The binder covers a mostly helical face of a bacterial HPr family phosphocarrier protein, where exposed hydrophobic side chains lie among lysines and histidines. It is a 92-residue minibinder and meets this surface with its first two helices. All the structures and binding effects here are computed predictions, and none has been measured.

Target sequence: MVRFEFLIKDPAGLLPEAAGKLVKEAIHCTSKVRIRKGEKSGDAKLIFHVLSLSAKAGDTLELLVEGEKEQEEAARLKEFAEANM

Starting binder: GEEEEEEEEIRLLRFFIAVIAFNQDLEFMLANLDYALRIARRIKRRGKSKKEIARRLANNFEKAWRRLEKKNGRISDEARRKVERIMRILRQ

Backbone model:
Amino acid sequence: MVRFEFLIKDPAGLLPEAAGKLVKEAIHCTSKVRIRKGEKSGDAKLIFHVLSLSAKAGDTLELLVEGEKEQEEAARLKEFAEANM
Amino acid sequence: GEEEEEEEEIRLLRFFIAVIAFNQDLEFMLANLDYALRIARRIKRRGKSKKEIARRLANNFEKAWRRLEKKNGRISDEARRKVERIMRILRQ
């Protein structure tokens, strides 16, 4: 299992379009991908779970990647999140 | 309360539909379709006061779905039935 954090930089927070892009990247992973904000967590492949976090600018989110390709898929997700969130 | 939960469910379904309209990604829709069906059922079960909002959600979902269906060759009968059931539930 690989874990990493990223900061929500967008002043408007995690808007539906950005959430949709993150979820799409997670769906293309073969690994299980969970997303967490504090005590709230969910499946990163479900837009409903990601939007329910209500992440705002300055919030730190954690991704947890577990599977056969977890190392390469976590690296890809981290690069994507840092570039697009 | 129950009204806040219903408003949240409507918000989530609205955003799901909006994201499909923008990304037109079949895999995204399929991965979230079962959850969307559960949300549609919960919205309907909570009451009829939001009937016009639910009807508008169904119309928007249908527009996004028809574009996606046109761009994608083979979509399983199971997926088609779920999409149609979501729209039917929201229109009742």

At the start, binder L12, L13, F16, Y35, A36 and I39 gather around target F48. Binder F28 lies against target V23, I27 and I47, while binder N32 hydrogen-bonds to the backbone of target K45 and I47. Each step makes several replacements in the current lead, the best design so far.

True or false: F15I/V19K/F28Y/A31F changes predicted binding very little from the starting design?

Result: False; predicted binding deteriorates sharply. Binder I15 and Y28 keep their predecessors' partners, and F31 reaches target K45. But where V19 rested on target P16 and G20, K19 only grazes them, and binder D25 loses its packing against target K24. A long, charged side chain may suit position 19 poorly, though no replacement is tested alone.

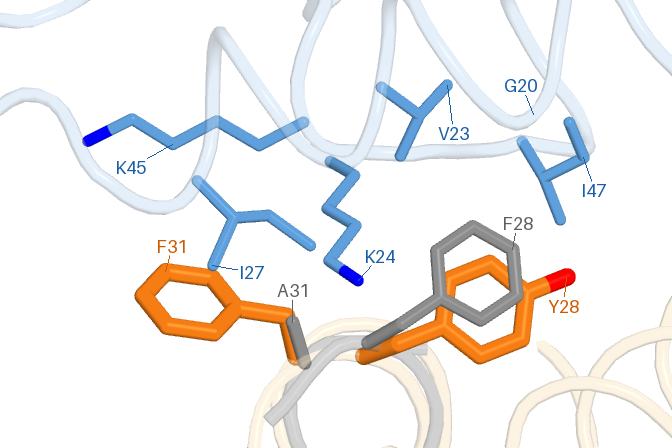
F28Y and A31F near target V23, I27, K45 and I47, with old side chains gray, new ones orange and target residues blue. Only one of the repeated predictions is pictured each time, with dashes for its possible hydrogen bonds; the text counts only contacts that most of the models share.

Would F15Y/I39V leave the binder holding the target any differently in the model?

Result: Yes, it is predicted to bind more strongly. Binder Y15 still meets target P16 and L51, V39 still meets target F48, and binder N32 slips off F48. These contacts don't explain the gain. Both replacements carry forward.

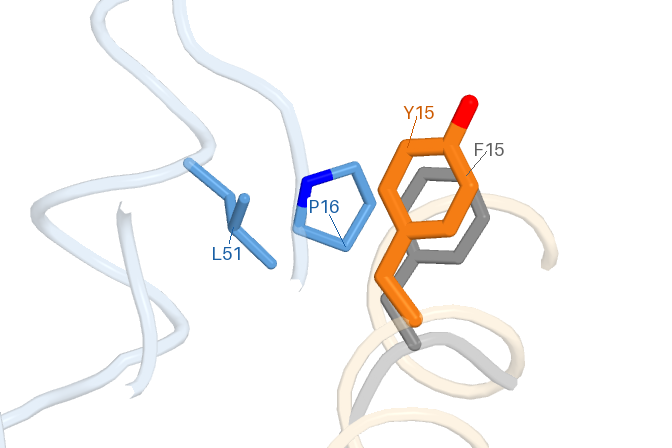
F15Y beside target P16 and L51.

Does E9L/Y15R/F22V retain, exceed or fall short of the current lead's predicted binding?

Result: It falls far short in the prediction. Binder R15 gains a hydrogen bond to the backbone of target L51 but gives up the ring's contact with P16. Binder V22 still touches target E17, and position 9 stays off the interface. The second helix loses hydrogen bonds to target H28 and K45, suggesting a shift in how the binder sits.

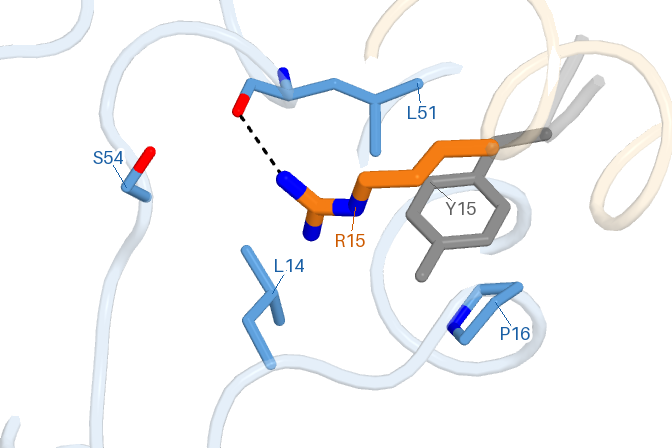
Y15R with target L14, P16, L51 and S54.

True or false: L12Y/Y15W/F22L makes little difference to computed binding?

Result: False; computed binding drops steeply. The larger rings at binder 12 and 15 keep their partners, and Y12 adds target S52. However, L22 loses target E17 and binder V19 leaves target P16. The extra bulk may prop the first helix away from the surface.

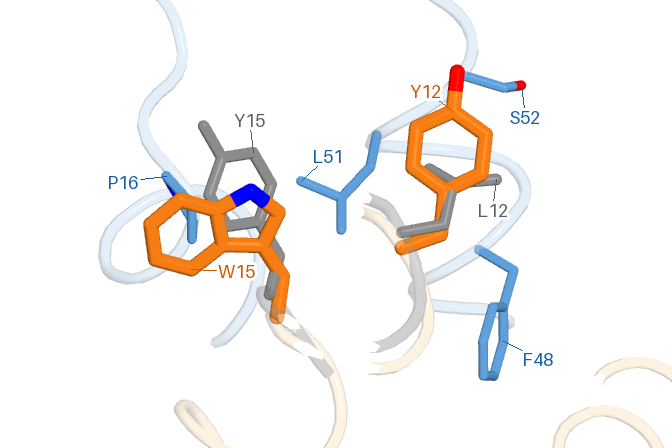
L12Y and Y15W against target P16, F48, L51 and S52.

Would N23L/Q24A/E27D alter how well the binder is expected to bind?

Result: Yes, stronger binding is expected. Binder N23 had no lasting contact, whereas L23 settles over target G20, and binder F22 now reaches target K21. Glycine has no side chain, so it plausibly leaves room for a leucine to fill. The shorter D27 gives up a hydrogen bond to target H28, and position 24 stays out of contact. All three replacements join the current lead.

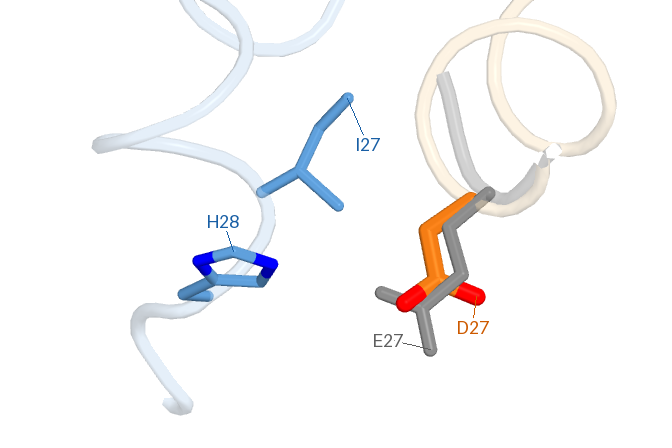
E27D next to target I27 and H28.

Does F22H/L23E/A36M match, beat or trail the current lead in predicted binding?

Result: It trails badly, and the model cannot place the binder reliably. Binder F22 and L23 had covered target E17, G20 and K21, and A36 sat against target F48. Making that first pair polar could cost hydrophobic contact, while methionine could crowd F48, but both ideas are inferences from the earlier structure.

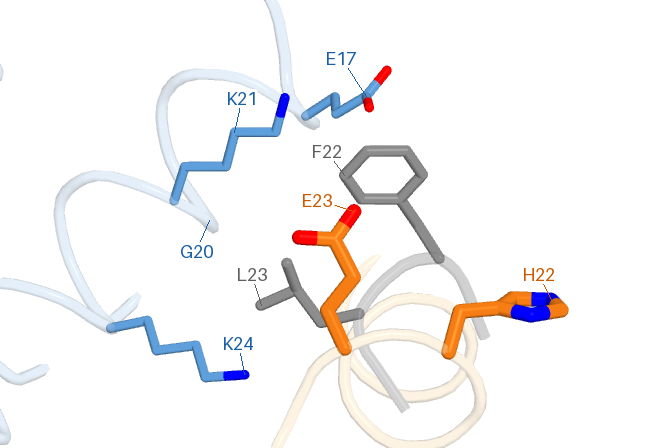
L23E and F22H near target E17, G20, K21 and K24.

True or false: F16Y/V19Y/F22N/D25W leaves predicted binding about where it is?

Result: False; it is predicted to be much weaker. Binder Y19 adds a hydrogen bond to the backbone of target P16, but much else goes. Position 16 loses target I47, position 22 loses E17 and K21, and binder L23 leaves G20. Tryptophan also cannot keep binder D25's salt bridge with target K24.

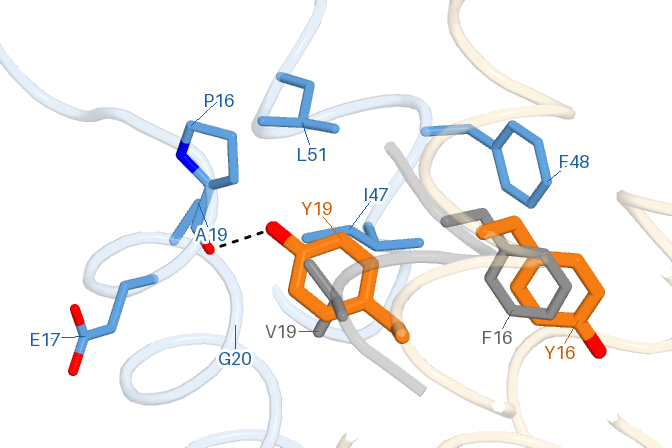
V19Y and F16Y among target P16, G20, I47, F48 and L51.

Would L12E/N32Q make any difference to modelled binding?

Result: Yes, modelled binding weakens. Binder L12 lay against target F48 and L51, which E12 only brushes. Q32 keeps the backbone hydrogen bonds to target K45 and I47, but binder F28 loses target I27. Glutamine's extra carbon may nudge the second helix outward.

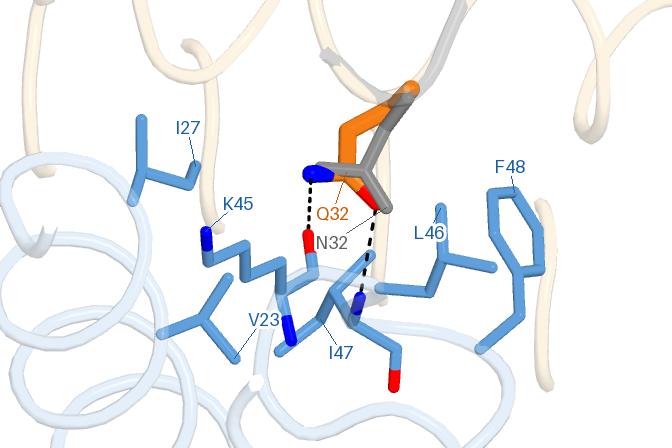
N32Q beside target K45, L46, I47 and F48.

Does R11M/L13F/A31L/A36D preserve, improve or reduce predicted binding?

Result: It greatly reduces predicted binding, leaving no trustworthy arrangement of the complex. Binder R11 was peripheral, but L13 and A36 touched target F48, and A31 touched target I27. A charge against the F48 ring is a plausible problem, as is added bulk at 13 or 31.

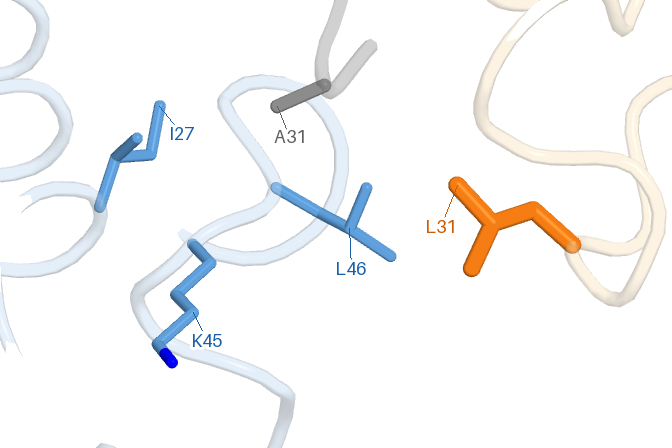
A31L near target I27, K45 and L46, with the variant laid onto the earlier design's pose.

True or false: F16Y/L23E/D27N has little effect on expected binding?

Result: False; expected binding deteriorates markedly. Binder Y16 and N27 keep much the same contacts. E23 trades leucine's place over target G20 for a salt bridge with K24, but also approaches the like charge of E17, and binder F22 loses target K21. Repulsion may outweigh the new pairing, although a hydroxyl at 16 could also be costly.

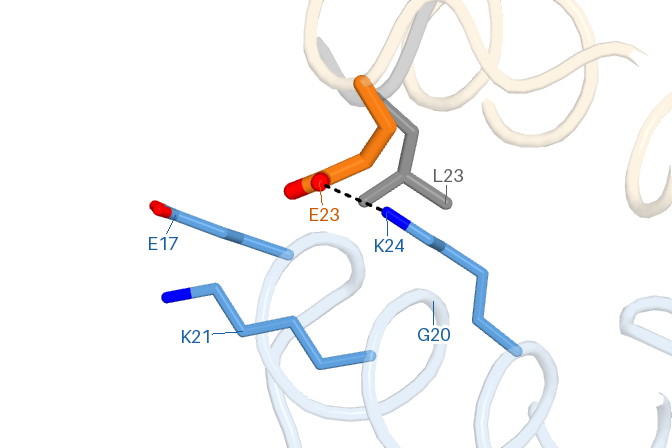
L23E among target E17, G20, K21 and K24.

Would E6A/L12E/F22A/I89T shift predicted binding either way?

Result: Yes, toward weaker predicted binding. Binder positions 6 and 89 make no lasting target contact. E12 keeps target F48 but loses L51, and A22 hardly reaches the target E17 and K21 patch that phenylalanine covered. Binder L23 picks up K21, apparently without making up the loss.

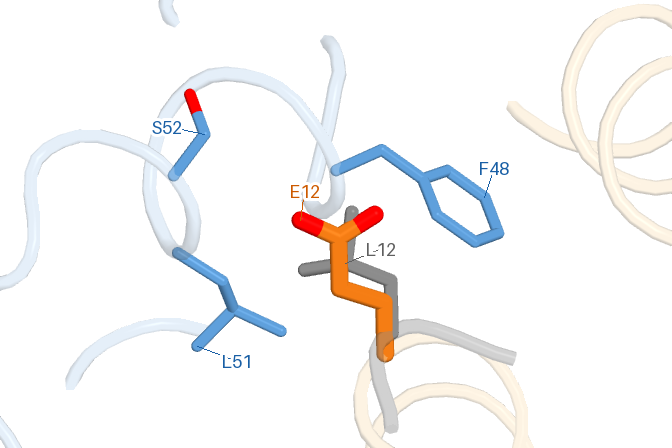
L12E with target F48, L51 and S52.

Does L12E/Y15G/A18K/V19A retain, exceed or fall short of the current lead's computed binding?

Result: It exceeds it in the computation. Binder G15 and A19 only skim target P16, which the new K18 now contacts, and E12 lies against target F48 and S52. Elsewhere, binder L23 gains target K21 and binder F28 gains target G20. Smaller residues at 15 and 19 may let the helices settle closer. All four replacements carry forward, including L12E, which also appeared in two losing combinations.

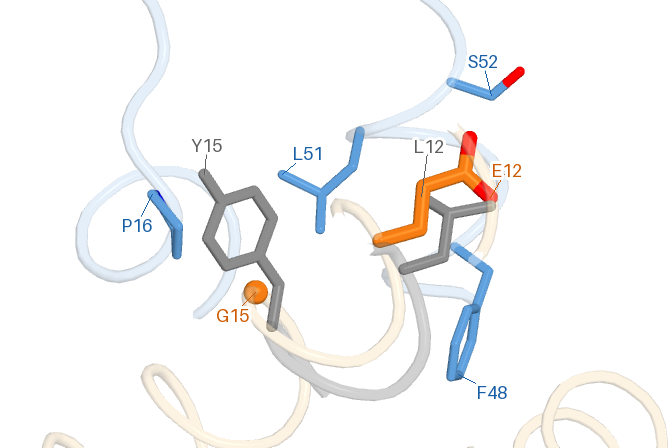
L12E and Y15G near target P16, F48, L51 and S52.

True or false: D27E/Y35E changes predicted binding very little?

Result: True; the prediction is about the same. Binder E27 regains the hydrogen bond to target H28 and touches I27. E35 keeps target F48 but lacks tyrosine's reach to L46 and H49. The changes may offset each other or both be minor, and the current lead stays.

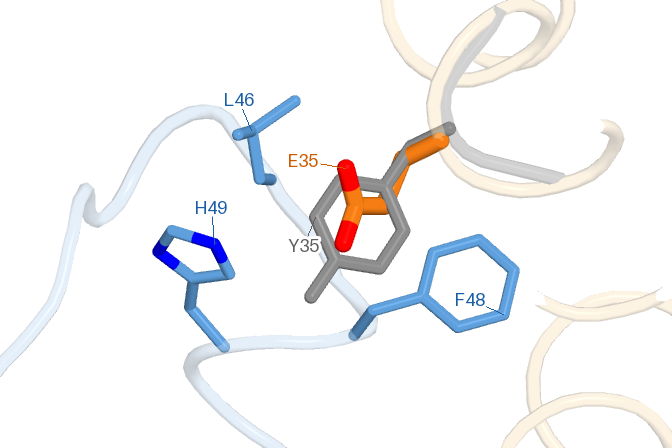
Y35E beside target L46, F48 and H49.

Would A19Y/F22Y/D27F/A31G change the modelled hold on the target?

Result: Yes, modelled binding is far weaker, with no dependable placement of the binder. A tyrosine at 19 may not fit where alanine skimmed target P16, G20 and I47. Glycine at 31 removes the methyl that touched target I27 and may loosen the helix. The new rings at 22 and 27 could contribute too.

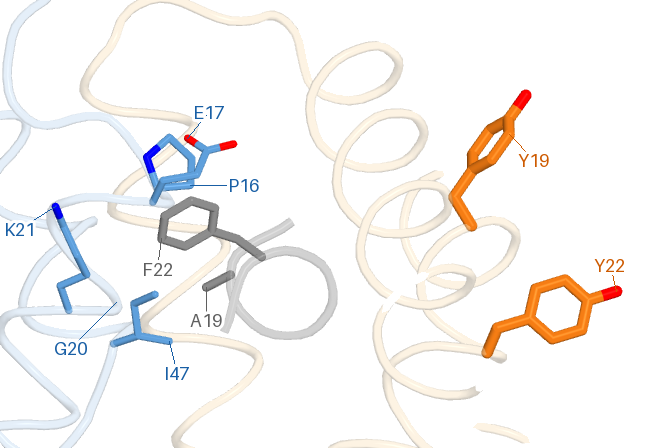
F22Y and A19Y near target P16, E17, G20, K21 and I47, with the variant laid onto the earlier design's pose.

Does E12R/F16W/A36E match, beat or trail the current lead's predicted binding?

Result: It trails far behind, and the predicted complex is too uncertain to read contacts from. All three binder positions bordered target F48, with F16 also against I47. A larger ring and longer charged side chains plausibly overfill that space.

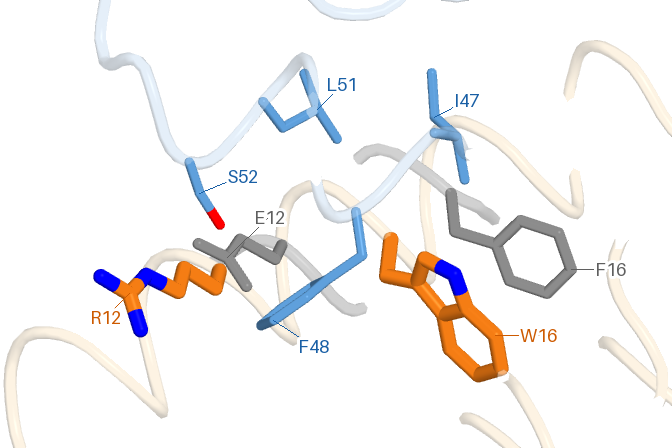
F16W and E12R around target I47, F48, L51 and S52.

True or false: G15L/N32Q hardly moves computed binding?

Result: False; computed binding deteriorates. Binder L15 restores fuller contact with target P16 and L51, and Q32 keeps the backbone hydrogen bonds, yet binder L23 loses target K24. N32Q has now been in two weaker predicted binders, which hints that asparagine's length fits better, though neither step isolates it.

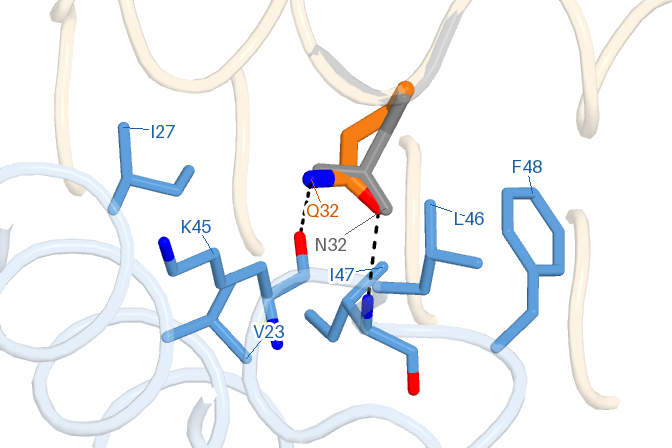
N32Q with target V23, I27, K45, L46 and I47.

Would E12L/Y35S lead to any different binding in the prediction?

Result: No, predicted binding is essentially unchanged. Binder L12 recovers target L51 in place of S52, while S35 keeps only target F48. Binder R11 gains hydrogen bonds to target L51 and S54, and binder N32 loses its bond to target K45. Position 35 again appears able to do without its ring. The current lead stays.

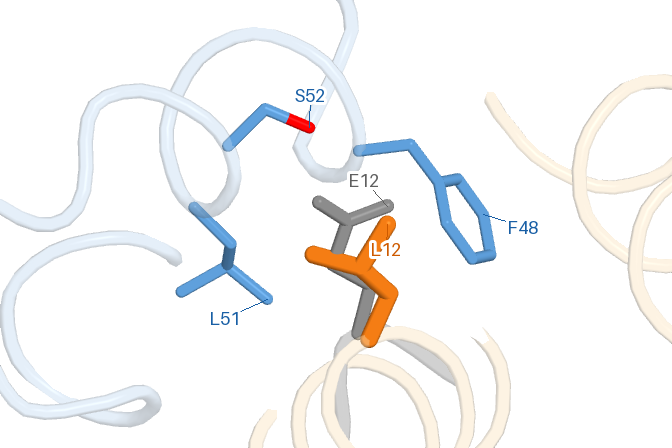
E12L against target F48, L51 and S52.

Does A19H/A31D/Y35V preserve, improve or reduce expected binding?

Result: Expected binding falls heavily, and the model finds no convincing fit. Histidine adds bulk where binder A19 faced target G20, and aspartate puts a charge where binder A31 touched hydrophobic target I27. These seem likelier causes than losing the ring at 35, though a branched valine could disturb that helix.

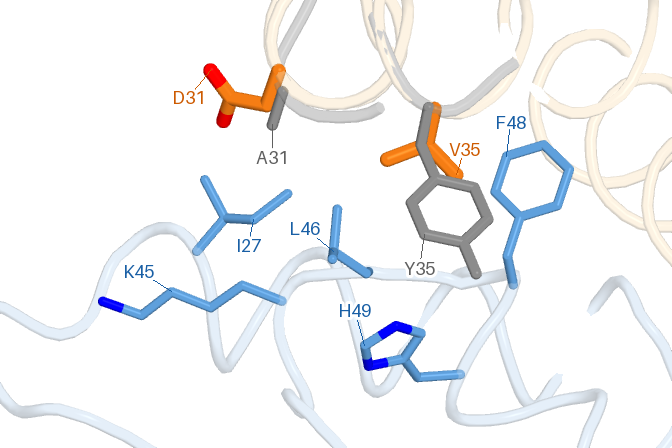
Y35V and A31D near target I27, K45, L46, F48 and H49, with the variant laid onto the earlier design's pose.

True or false: A19E/Y35L leaves predicted binding nearly unchanged?

Result: False; predicted binding is far weaker. Binder E19 presses against target P16, G20 and I47 and hydrogen-bonds to the backbone of E17, while L35 keeps only target F48. Binder E12, K18 and L23 each lose a contact, as though the glutamate were wedging the first helix away.

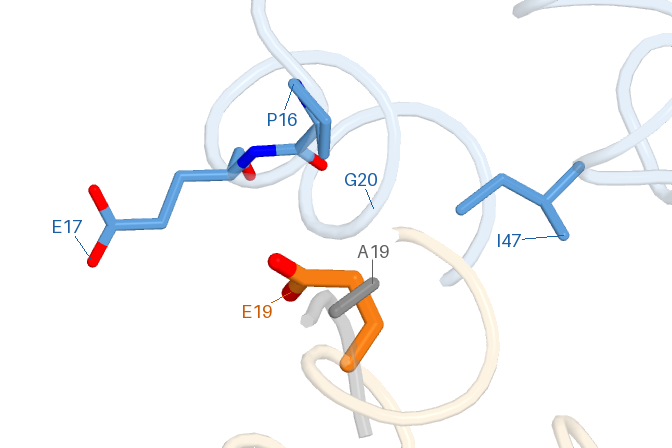
A19E among target P16, E17, G20 and I47.

The best design overall is the lead established by L12E/Y15G/A18K/V19A, which also carries I39V and N23L/Q24A/E27D. It is predicted to bind far better than the start, with a confidently modelled interface.

Final binder: GEEEEEEEEIRELRGFIKAIAFLADLDFMLANLDYALRVARRIKRRGKSKKEIARRLANNFEKAWRRLEKKNGRISDEARRKVERIMRILRQ

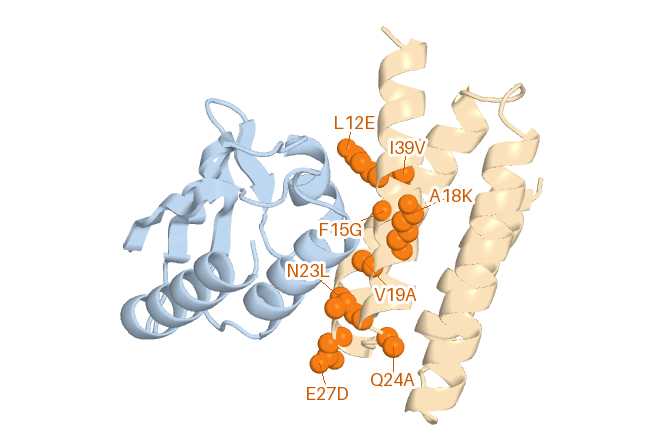
The whole final complex, with the target pale blue, the binder pale orange and side chains that differ from the start as orange spheres.

The predictions favor a snug, mostly hydrophobic surround for target F48, supplied by binder L13, F16, A36 and V39, with F28 covering target G20, V23, I27 and I47. They favor asparagine at binder 32 for the backbone of target K45 and I47, and aspartate at 25 for target K24. Over target E17, G20 and K21, they favor binder F22 and L23. Small residues suit binder 15 and 19 in the best design, with K18 covering target P16, while positions 12, 27 and 35 appear more flexible.

The modelled results argue against bulk or charge at binder 19, 31 and 36, glutamate at 23, and enlarging F16 or N32. Every replacement is made alongside others, so these preferences are inferred from patterns. Across those patterns, an added hydrogen bond or salt bridge is no guarantee of better predicted binding when the surrounding contacts give way.